The target was the head-tail adaptor protein from Martelella.

Target sequence: MQALDPGAFSVRLELLSPVSVSDGQGGAEISYSLVERLWARLEPVSIGFDEEANGSVVRVTHEIWMRARSDLAPGMRLRMGSRNFAINGWRDPDETGRYTVCRTEEVGL

Starting nanobody, numbered sequentially along the chain: QLQLQESGPGLVKPSETLSLTCTVSGGSISSSDYAWGWIRQPPGKGLEWIGHIDDEGLTDYNPSLENRVTISVDTSKNQFSLKLSSVTAADTAVYYCARKPYLEPSLESSLVRGQGTLVTVSS

Predicted complex (target, then binder):
Amino acid sequence: MQALDPGAFSVRLELLSPVSVSDGQGGAEISYSLVERLWARLEPVSIGFDEEANGSVVRVTHEIWMRARSDLAPGMRLRMGSRNFAINGWRDPDETGRYTVCRTEEVGL
Amino acid sequence: QLQLQESGPGLVKPSETLSLTCTVSGGSISSSDYAWGWIRQPPGKGLEWIGHIDDEGLTDYNPSLENRVTISVDTSKNQFSLKLSSVTAADTAVYYCARKPYLEPSLESSLVRGQGTLVTVSS
């Protein structure tokens, strides 16, 4: 089974949404709750940098392919076991409505 | 020792449904570490991924087949199955069931598969 076959979304990931959780001292910390498990394909990229309109630079380490979905939002992550990937953006790669590709940075190495 | 064995009819008529069962022995299909899948090899061609399912019923299918494919799991019988509807001669192939760790990005070196069964679609 070939890693580049679009039909081989063979890695199971967890889509996580950020939530504010009280720290017990009157403040809040960000934690993550599970939205859904999904099948995906991870494609490592050469470490790339995107420039935002405000001059910020966003590091991209992986493109992660999945079936199309409409519930992605800023601040979400994808998790593979102990590995976490911050979602920097997403697109429909072939404009068919069948797939979503997330541009991600692996964090918490 | 883990073994996977395909079973089902070797001959299916056009327009009918191809139905195969994989029986797992020497291991448990309800393990949360693995996905269970089907691949096929048409005569003279390479391997083609059909789809897979995990222990909780989460499926993914080859987009070229997804409208005709159903994979299901029966943990009480330690079996999972393939149904492929509306078959044509192009669906003639050797069909294999397989097990794969779901956290492994690399596919072929981690795959455990059965011996395969030829299914011919013919009048």
């Amino acid at each position: 089974m070939q890693a580049l076959d679009p039909g081989a979304f063979s890695v199971r990931l967890e889509l996580l949404s950020p939530v504010s959780v009280s720290d017990g001292q009157g403040g809040a910390e960000i934690s993550y709750s599970l939205v859904e498990r999904l099948w995906a394909r991870l494609e490592p990229v050469s470490i790339g940098f995107d420039e935002e309109a405000n001059g910020s630079v966003v590091r991209v380490t992986h493109e992660i392919w999945m079936r199309a979905r409409s519930d992605l939002a800023p601040g979400m992550r994808l998790r593979m076991g102990s590995r976490n990937f911050a979602i920097n953006g997403w697109r429909d790669p072939d404009e068919t409505g069948r797939y979503t590709v997330c541009r991600t940075e692996e964090v918490g190495l | 020792q883990l073994q996977l064995q395909e079973s089902g009819p070797g001959l299916v008529k056009p327009s009918e449904t191809l139905s195969l069962t994989c029986t797992v022995s020497g291991g448990s299909i309800s393990s949360s570490d693995y996905a269970w899948g089907w691949i096929r090899q048409p005569p003279g061609k390479g391997l083609e991924w059909i789809g897979h399912i995990d222990d909780e019923g989460l499926t993914d299918y080859n987009p070229s087949l997804e409208n005709r494919v159903t994979i299901s799991v029966d943990t009480s019988k330690n079996q999972f199955s393939l149904k492929l509807s509306s078959v044509t001669a192009a669906d003639t192939a050797v069909y294999y069931c397989a097990r794969k760790p779901y956290l492994e990005p690399s596919l072929e070196s981690s795959l455990v598969r059965g011996q395969g069964t030829l299914v011919t679609v013919s009048s």

Every structure and binding outcome here was computationally predicted, not measured.

Mutant 1 carried Y102V and L103Y in the binder's CDR3. Y102 had lain against target R12 and W39, with both a backbone-to-backbone and a further hydrogen bond to R12, while L103 had touched target M80 and G81. The modelled interaction became much stronger, and this mutant became the reference, the design on which further mutations were made. V102 kept the backbone bond and packing, and Y103 added a hydrogen bond to the target G81 backbone. The pose shifted, bringing binder D54, D55 and E56 to target R37, the aspartates through salt bridges. The smaller valine may have allowed this, although neither mutation was tested alone.

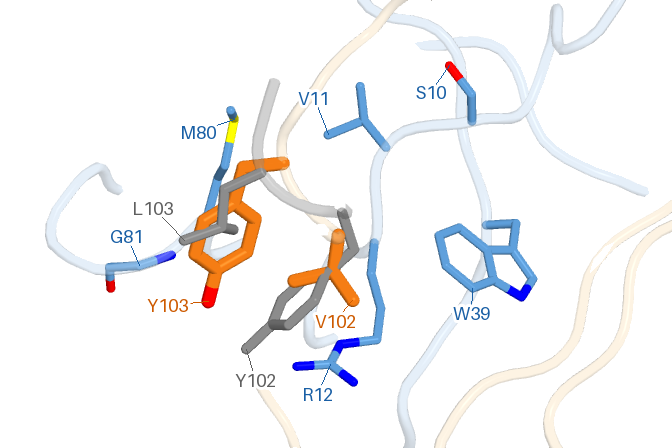
Y102V and L103Y near target R12, W39, M80 and G81, with old side chains gray, new ones orange and target residues blue. Throughout, dashed lines are the polar contacts of just the one model drawn; only those that persist from model to model count as bonds in the text.

Mutant 2 combined P101D, at a position without steady contact, and V102Y, at the valine resting on target R12 and W39. The predicted effect was strongly negative. No reliable pose emerged. The return of a bulky ring may have hurt, as may the exchange of a rigid proline for a charged residue.

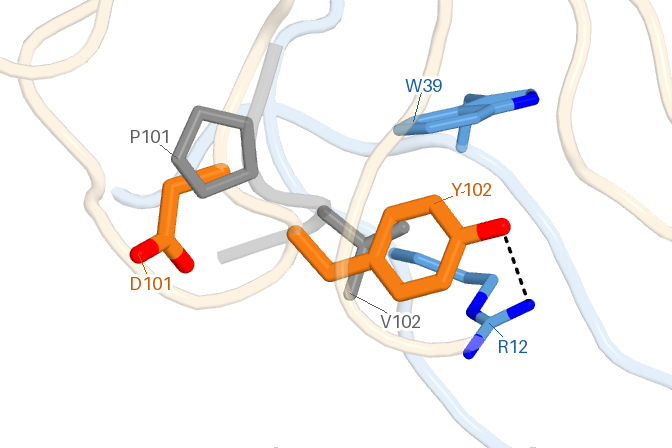
V102Y and P101D beside target R12 and W39.

Mutant 3 introduced T59A in CDR2 and E108G in CDR3. T59 had grazed target W39, and E108 had no lasting partner. The score was essentially unchanged, and the reference stayed. A59 likewise grazed W39 and G108 remained free, suggesting that neither original side chain contributed much.

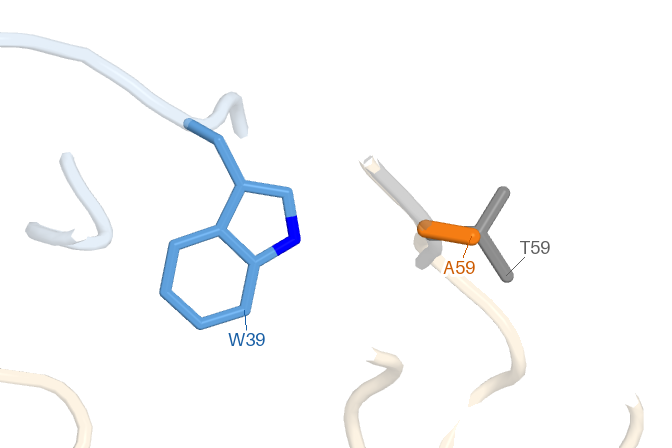
T59A next to target W39.

Mutant 4 joined T59A with K100I, S106N and L107P in CDR3. K100 had packed against target S10 and hydrogen-bonded to its backbone. T59 and S106 had brushed target W39 and S10 respectively, and L107 had no steady contact. This mutant was superior by the score and became the reference. I100 and P107 only skimmed S10, but binder P105 now reached target L42 and M80, and Y103 hydrogen-bonded to target R12. A reshaped CDR3 may have outweighed the salt bridges lost from binder D55 and E66, though no single mutation could be credited.

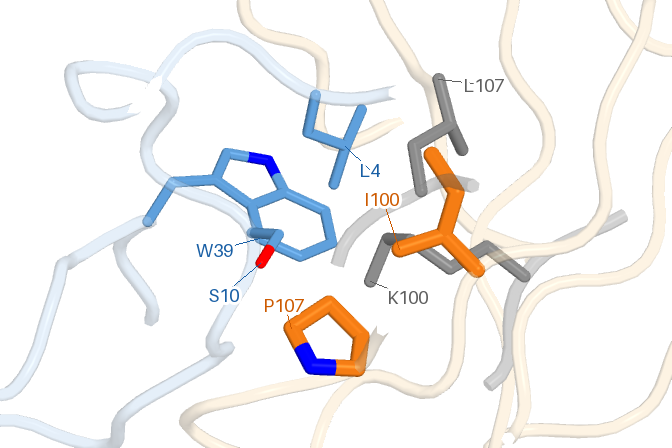
K100I and L107P with target L4, S10 and W39.

Mutant 5 carried L58Y, V102M, P105K and L111Y. In CDR2, L58 had nestled among target R12, R37, L38 and W39, with a backbone hydrogen bond to W39. V102 had touched target R12 and W39, P105 target L42 and M80, and L111 nothing consistently. The modelled interaction weakened sharply. The binder could not be placed with confidence, perhaps because three compact packing residues had become larger or charged at once.

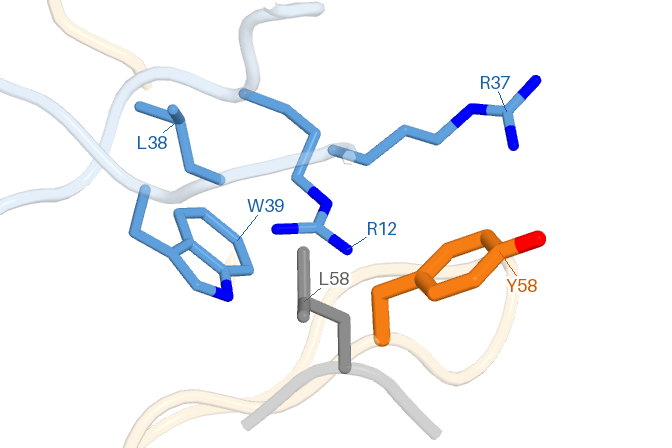
L58Y among target R12, R37, L38 and W39.

Mutant 6 changed CDR3 through V102F, Y103W and L111W. V102 and Y103 had both hydrogen-bonded to target R12, and Y103 had also covered target M80 and G81. L111 had been free. By the score, the result was far inferior. Both bonds disappeared as the pose shifted, along with the one from binder H52 to the target F9 backbone. W111 found target L4 and F9, but the larger rings probably displaced the binder from its polar contacts.

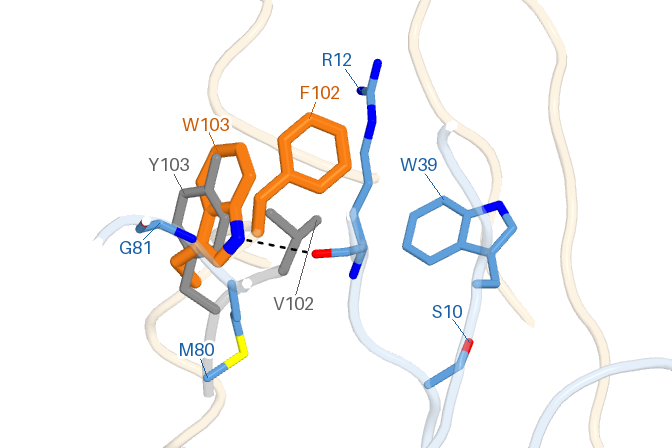
V102F and Y103W facing target R12, W39, M80 and G81.

Mutant 7 combined D54Y, L58D, V102W and E108V. D54 in CDR2 had formed salt bridges with target R12 and R37 and, like L58 and V102, leaned on target W39. E108 had touched target M1. A large negative effect was predicted, with no dependable pose. Losing the acid between the arginines and disturbing the packing around W39 were both plausible causes.

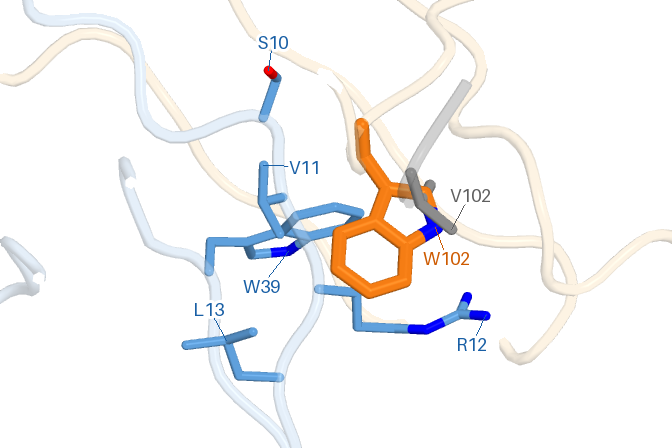
V102W laid onto the earlier design's pose, near target S10, R12 and W39.

Mutant 8 introduced D54S, Y61V, P105N and S109Y. D54 had paired with target R12 and R37, Y61 had made a backbone hydrogen bond to target R67, and P105 had contacted target L42 and M80. S109 had no regular partner. The modelled interaction was much weaker. With the pose uncertain, the missing charge at position 54 was only one suspect among four.

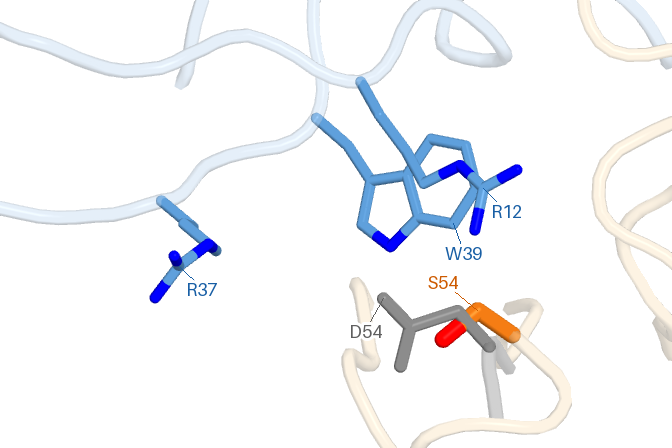
D54S beside target R12, R37 and W39.

Mutant 9 carried A35L in CDR1 with H52Y, D54W and V102W. All four original residues had touched target W39, with H52 also bonding to target F9, and D54 and V102 to target R12. The mutant scored far below the reference. It adopted a different pose, with Y52 at target Q2, W54 against target R67, R98 and Y99, and W102 on target F9 and R67. The space around W39 apparently could not hold so much added bulk.

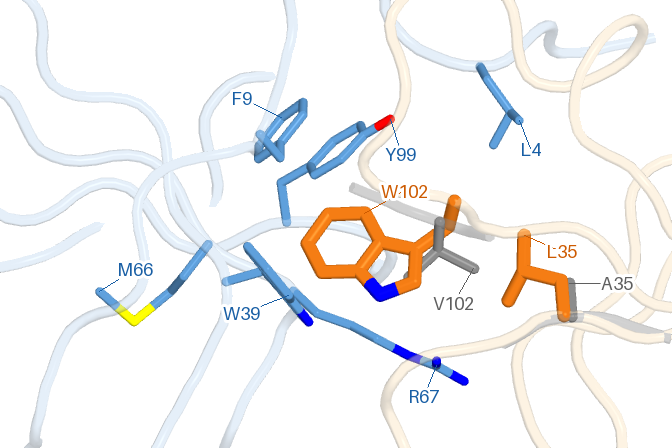
V102W and A35L with the old binder laid onto the new pose, near target F9, W39, R67 and Y99.

Mutant 10 comprised A35M, A59V, Y61W and L111I. A35 had rested on target W39 and A59 had brushed it, while Y61 had bonded to target R67 and L111 lacked steady contact. The predicted effect was negative. M35 reached target S10 as well as W39, and W61 lay against R67, but binder V102 and Y103 lost their hydrogen bonds to target R12. The longer methionine may have nudged CDR3 aside.

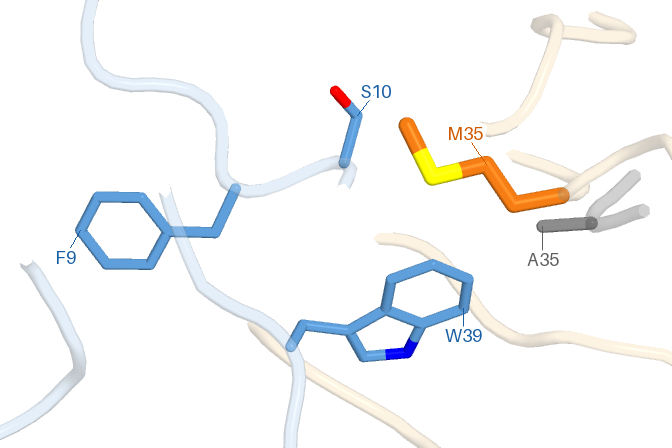
A35M near target F9, S10 and W39.

Mutant 11 paired E104D with P105T. E104 had lightly touched target V11, and P105 had sat on target L42 and M80. The modelled interaction got weaker. D104 made no steady contact and T105 only grazed V11, so lost hydrophobic packing was a likely cause, which either mutation could have brought about.

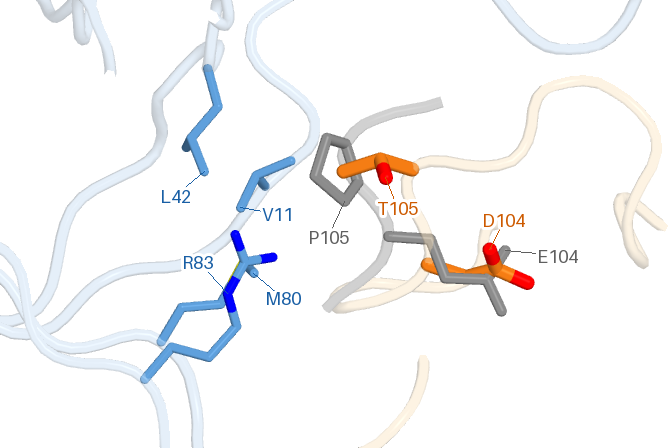
P105T and E104D near target V11, L42, M80 and R83.

Mutant 12 carried D54S, D55N and L111D. D54 had bridged target R12 and R37, D55 had just reached R12, and L111 had no stable partner. It proved far inferior by the score and gave no trustworthy pose. Removing two acids that faced arginines probably mattered, consistent with every other mutant lacking D54.

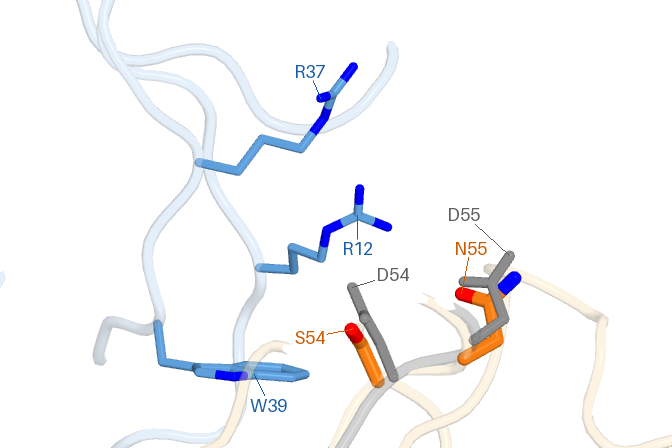
D54S and D55N facing target R12, R37 and W39.

Mutant 13 combined I29V in CDR1 with P101N and P105T. I29 had no steady contact, P101 had skimmed target S10, and P105 had packed against target L42 and M80. The predicted effect was positive, making this the new reference. This time T105 kept the L42 and M80 packing, showing that threonine could fit there. Binder R113 gained target Q2, while H52 left target S10 and Y103 lost its bond to target R12. These contacts did not clearly explain the gain.

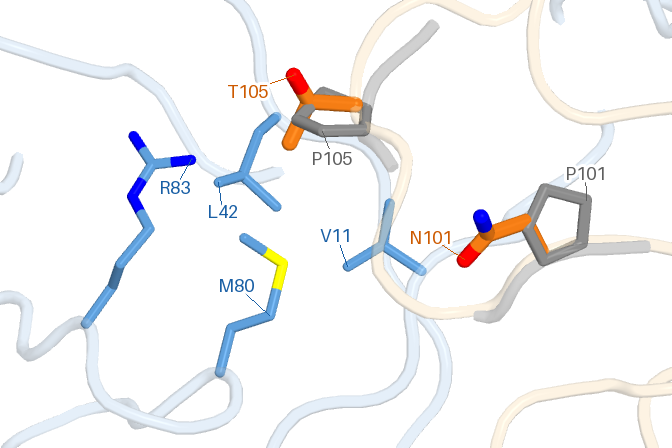
P105T and P101N with target V11, L42, M80 and R83.

Mutant 14 introduced E56Q and I100L. E56 had formed a salt bridge with target R37, and I100 had lain against target S10. The modelled interaction held about level, so the reference was kept. Both new residues touched those partners only faintly, suggesting that this salt bridge was dispensable.

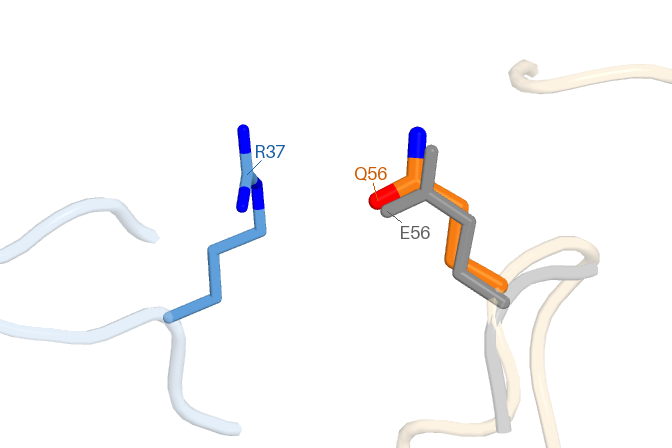
E56Q beside target R37.

Mutant 15 carried A59W, E108V and V112L. A59 had grazed target W39, E108 had touched target A3, and V112 had no steady contact. The predicted effect was neutral, and the mutations were not retained. W59 still only grazed W39, and binder residues 108, 111 and 113 lost contacts with the target's N-terminus, which therefore seemed to contribute little.

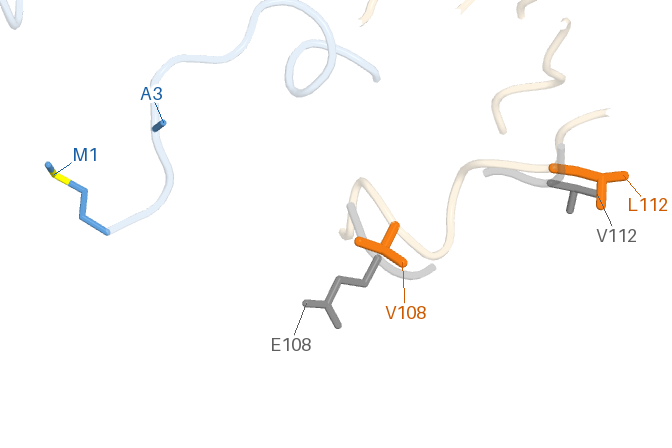
E108V and V112L near target M1 and A3.

Mutant 16 combined L58E, Y103R, T105I and E108D. L58 had filled the space among target R12, R37, L38 and W39. Y103 had touched target M80, T105 target L42 and M80, and E108 target A3. The mutant was inferior by the score. E58 and R103 made only marginal contact, whereas I105 added target P44 and D108 hydrogen-bonded to the target L4 backbone. Putting charges at two packing positions probably cost more than those additions returned.

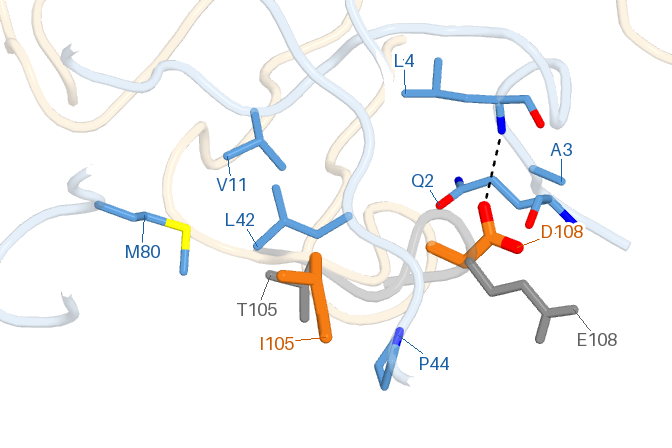
T105I and E108D with target A3, L4, L42, P44 and M80.

The best design overall was mutant 13, far superior to the start by the score and with a confidently predicted interface. It carried I29V, T59A, K100I, P101N, Y102V, L103Y, P105T, S106N and L107P.

Final sequence: QLQLQESGPGLVKPSETLSLTCTVSGGSVSSSDYAWGWIRQPPGKGLEWIGHIDDEGLADYNPSLENRVTISVDTSKNQFSLKLSSVTAADTAVYYCARINVYETNPESSLVRGQGTLVTVSS

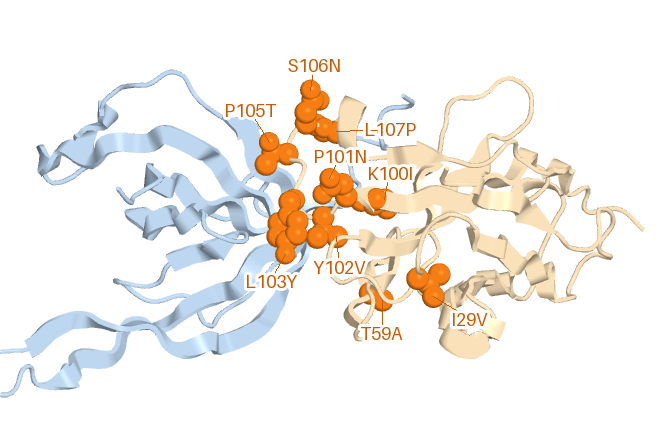
The final complex, with the target pale blue, the binder pale orange and side chains that differ from the start as orange spheres.

The predictions favored a binder built around target W39, R12 and R37, although mutations always came in groups, so individual preferences remained inferences. Compact A35, L58 and V102 surrounded W39 along with H52, and hydrogen bonds involving the backbone tied H52, L58 and V102 to target F9, W39 and R12 respectively. An acid at binder position 54 paired with both arginines. Nearby, tyrosine at 103 and proline or threonine at 105 suited the hydrophobic patch at target M80 and L42, provided the loop kept them in contact. Binder positions 56, 59 and 108 appeared tolerant. The predictions disfavored residues larger than valine at 102, added bulk at 35, 52 or 58, loss of the acid at 54, and charged side chains at 58, 103 or 105.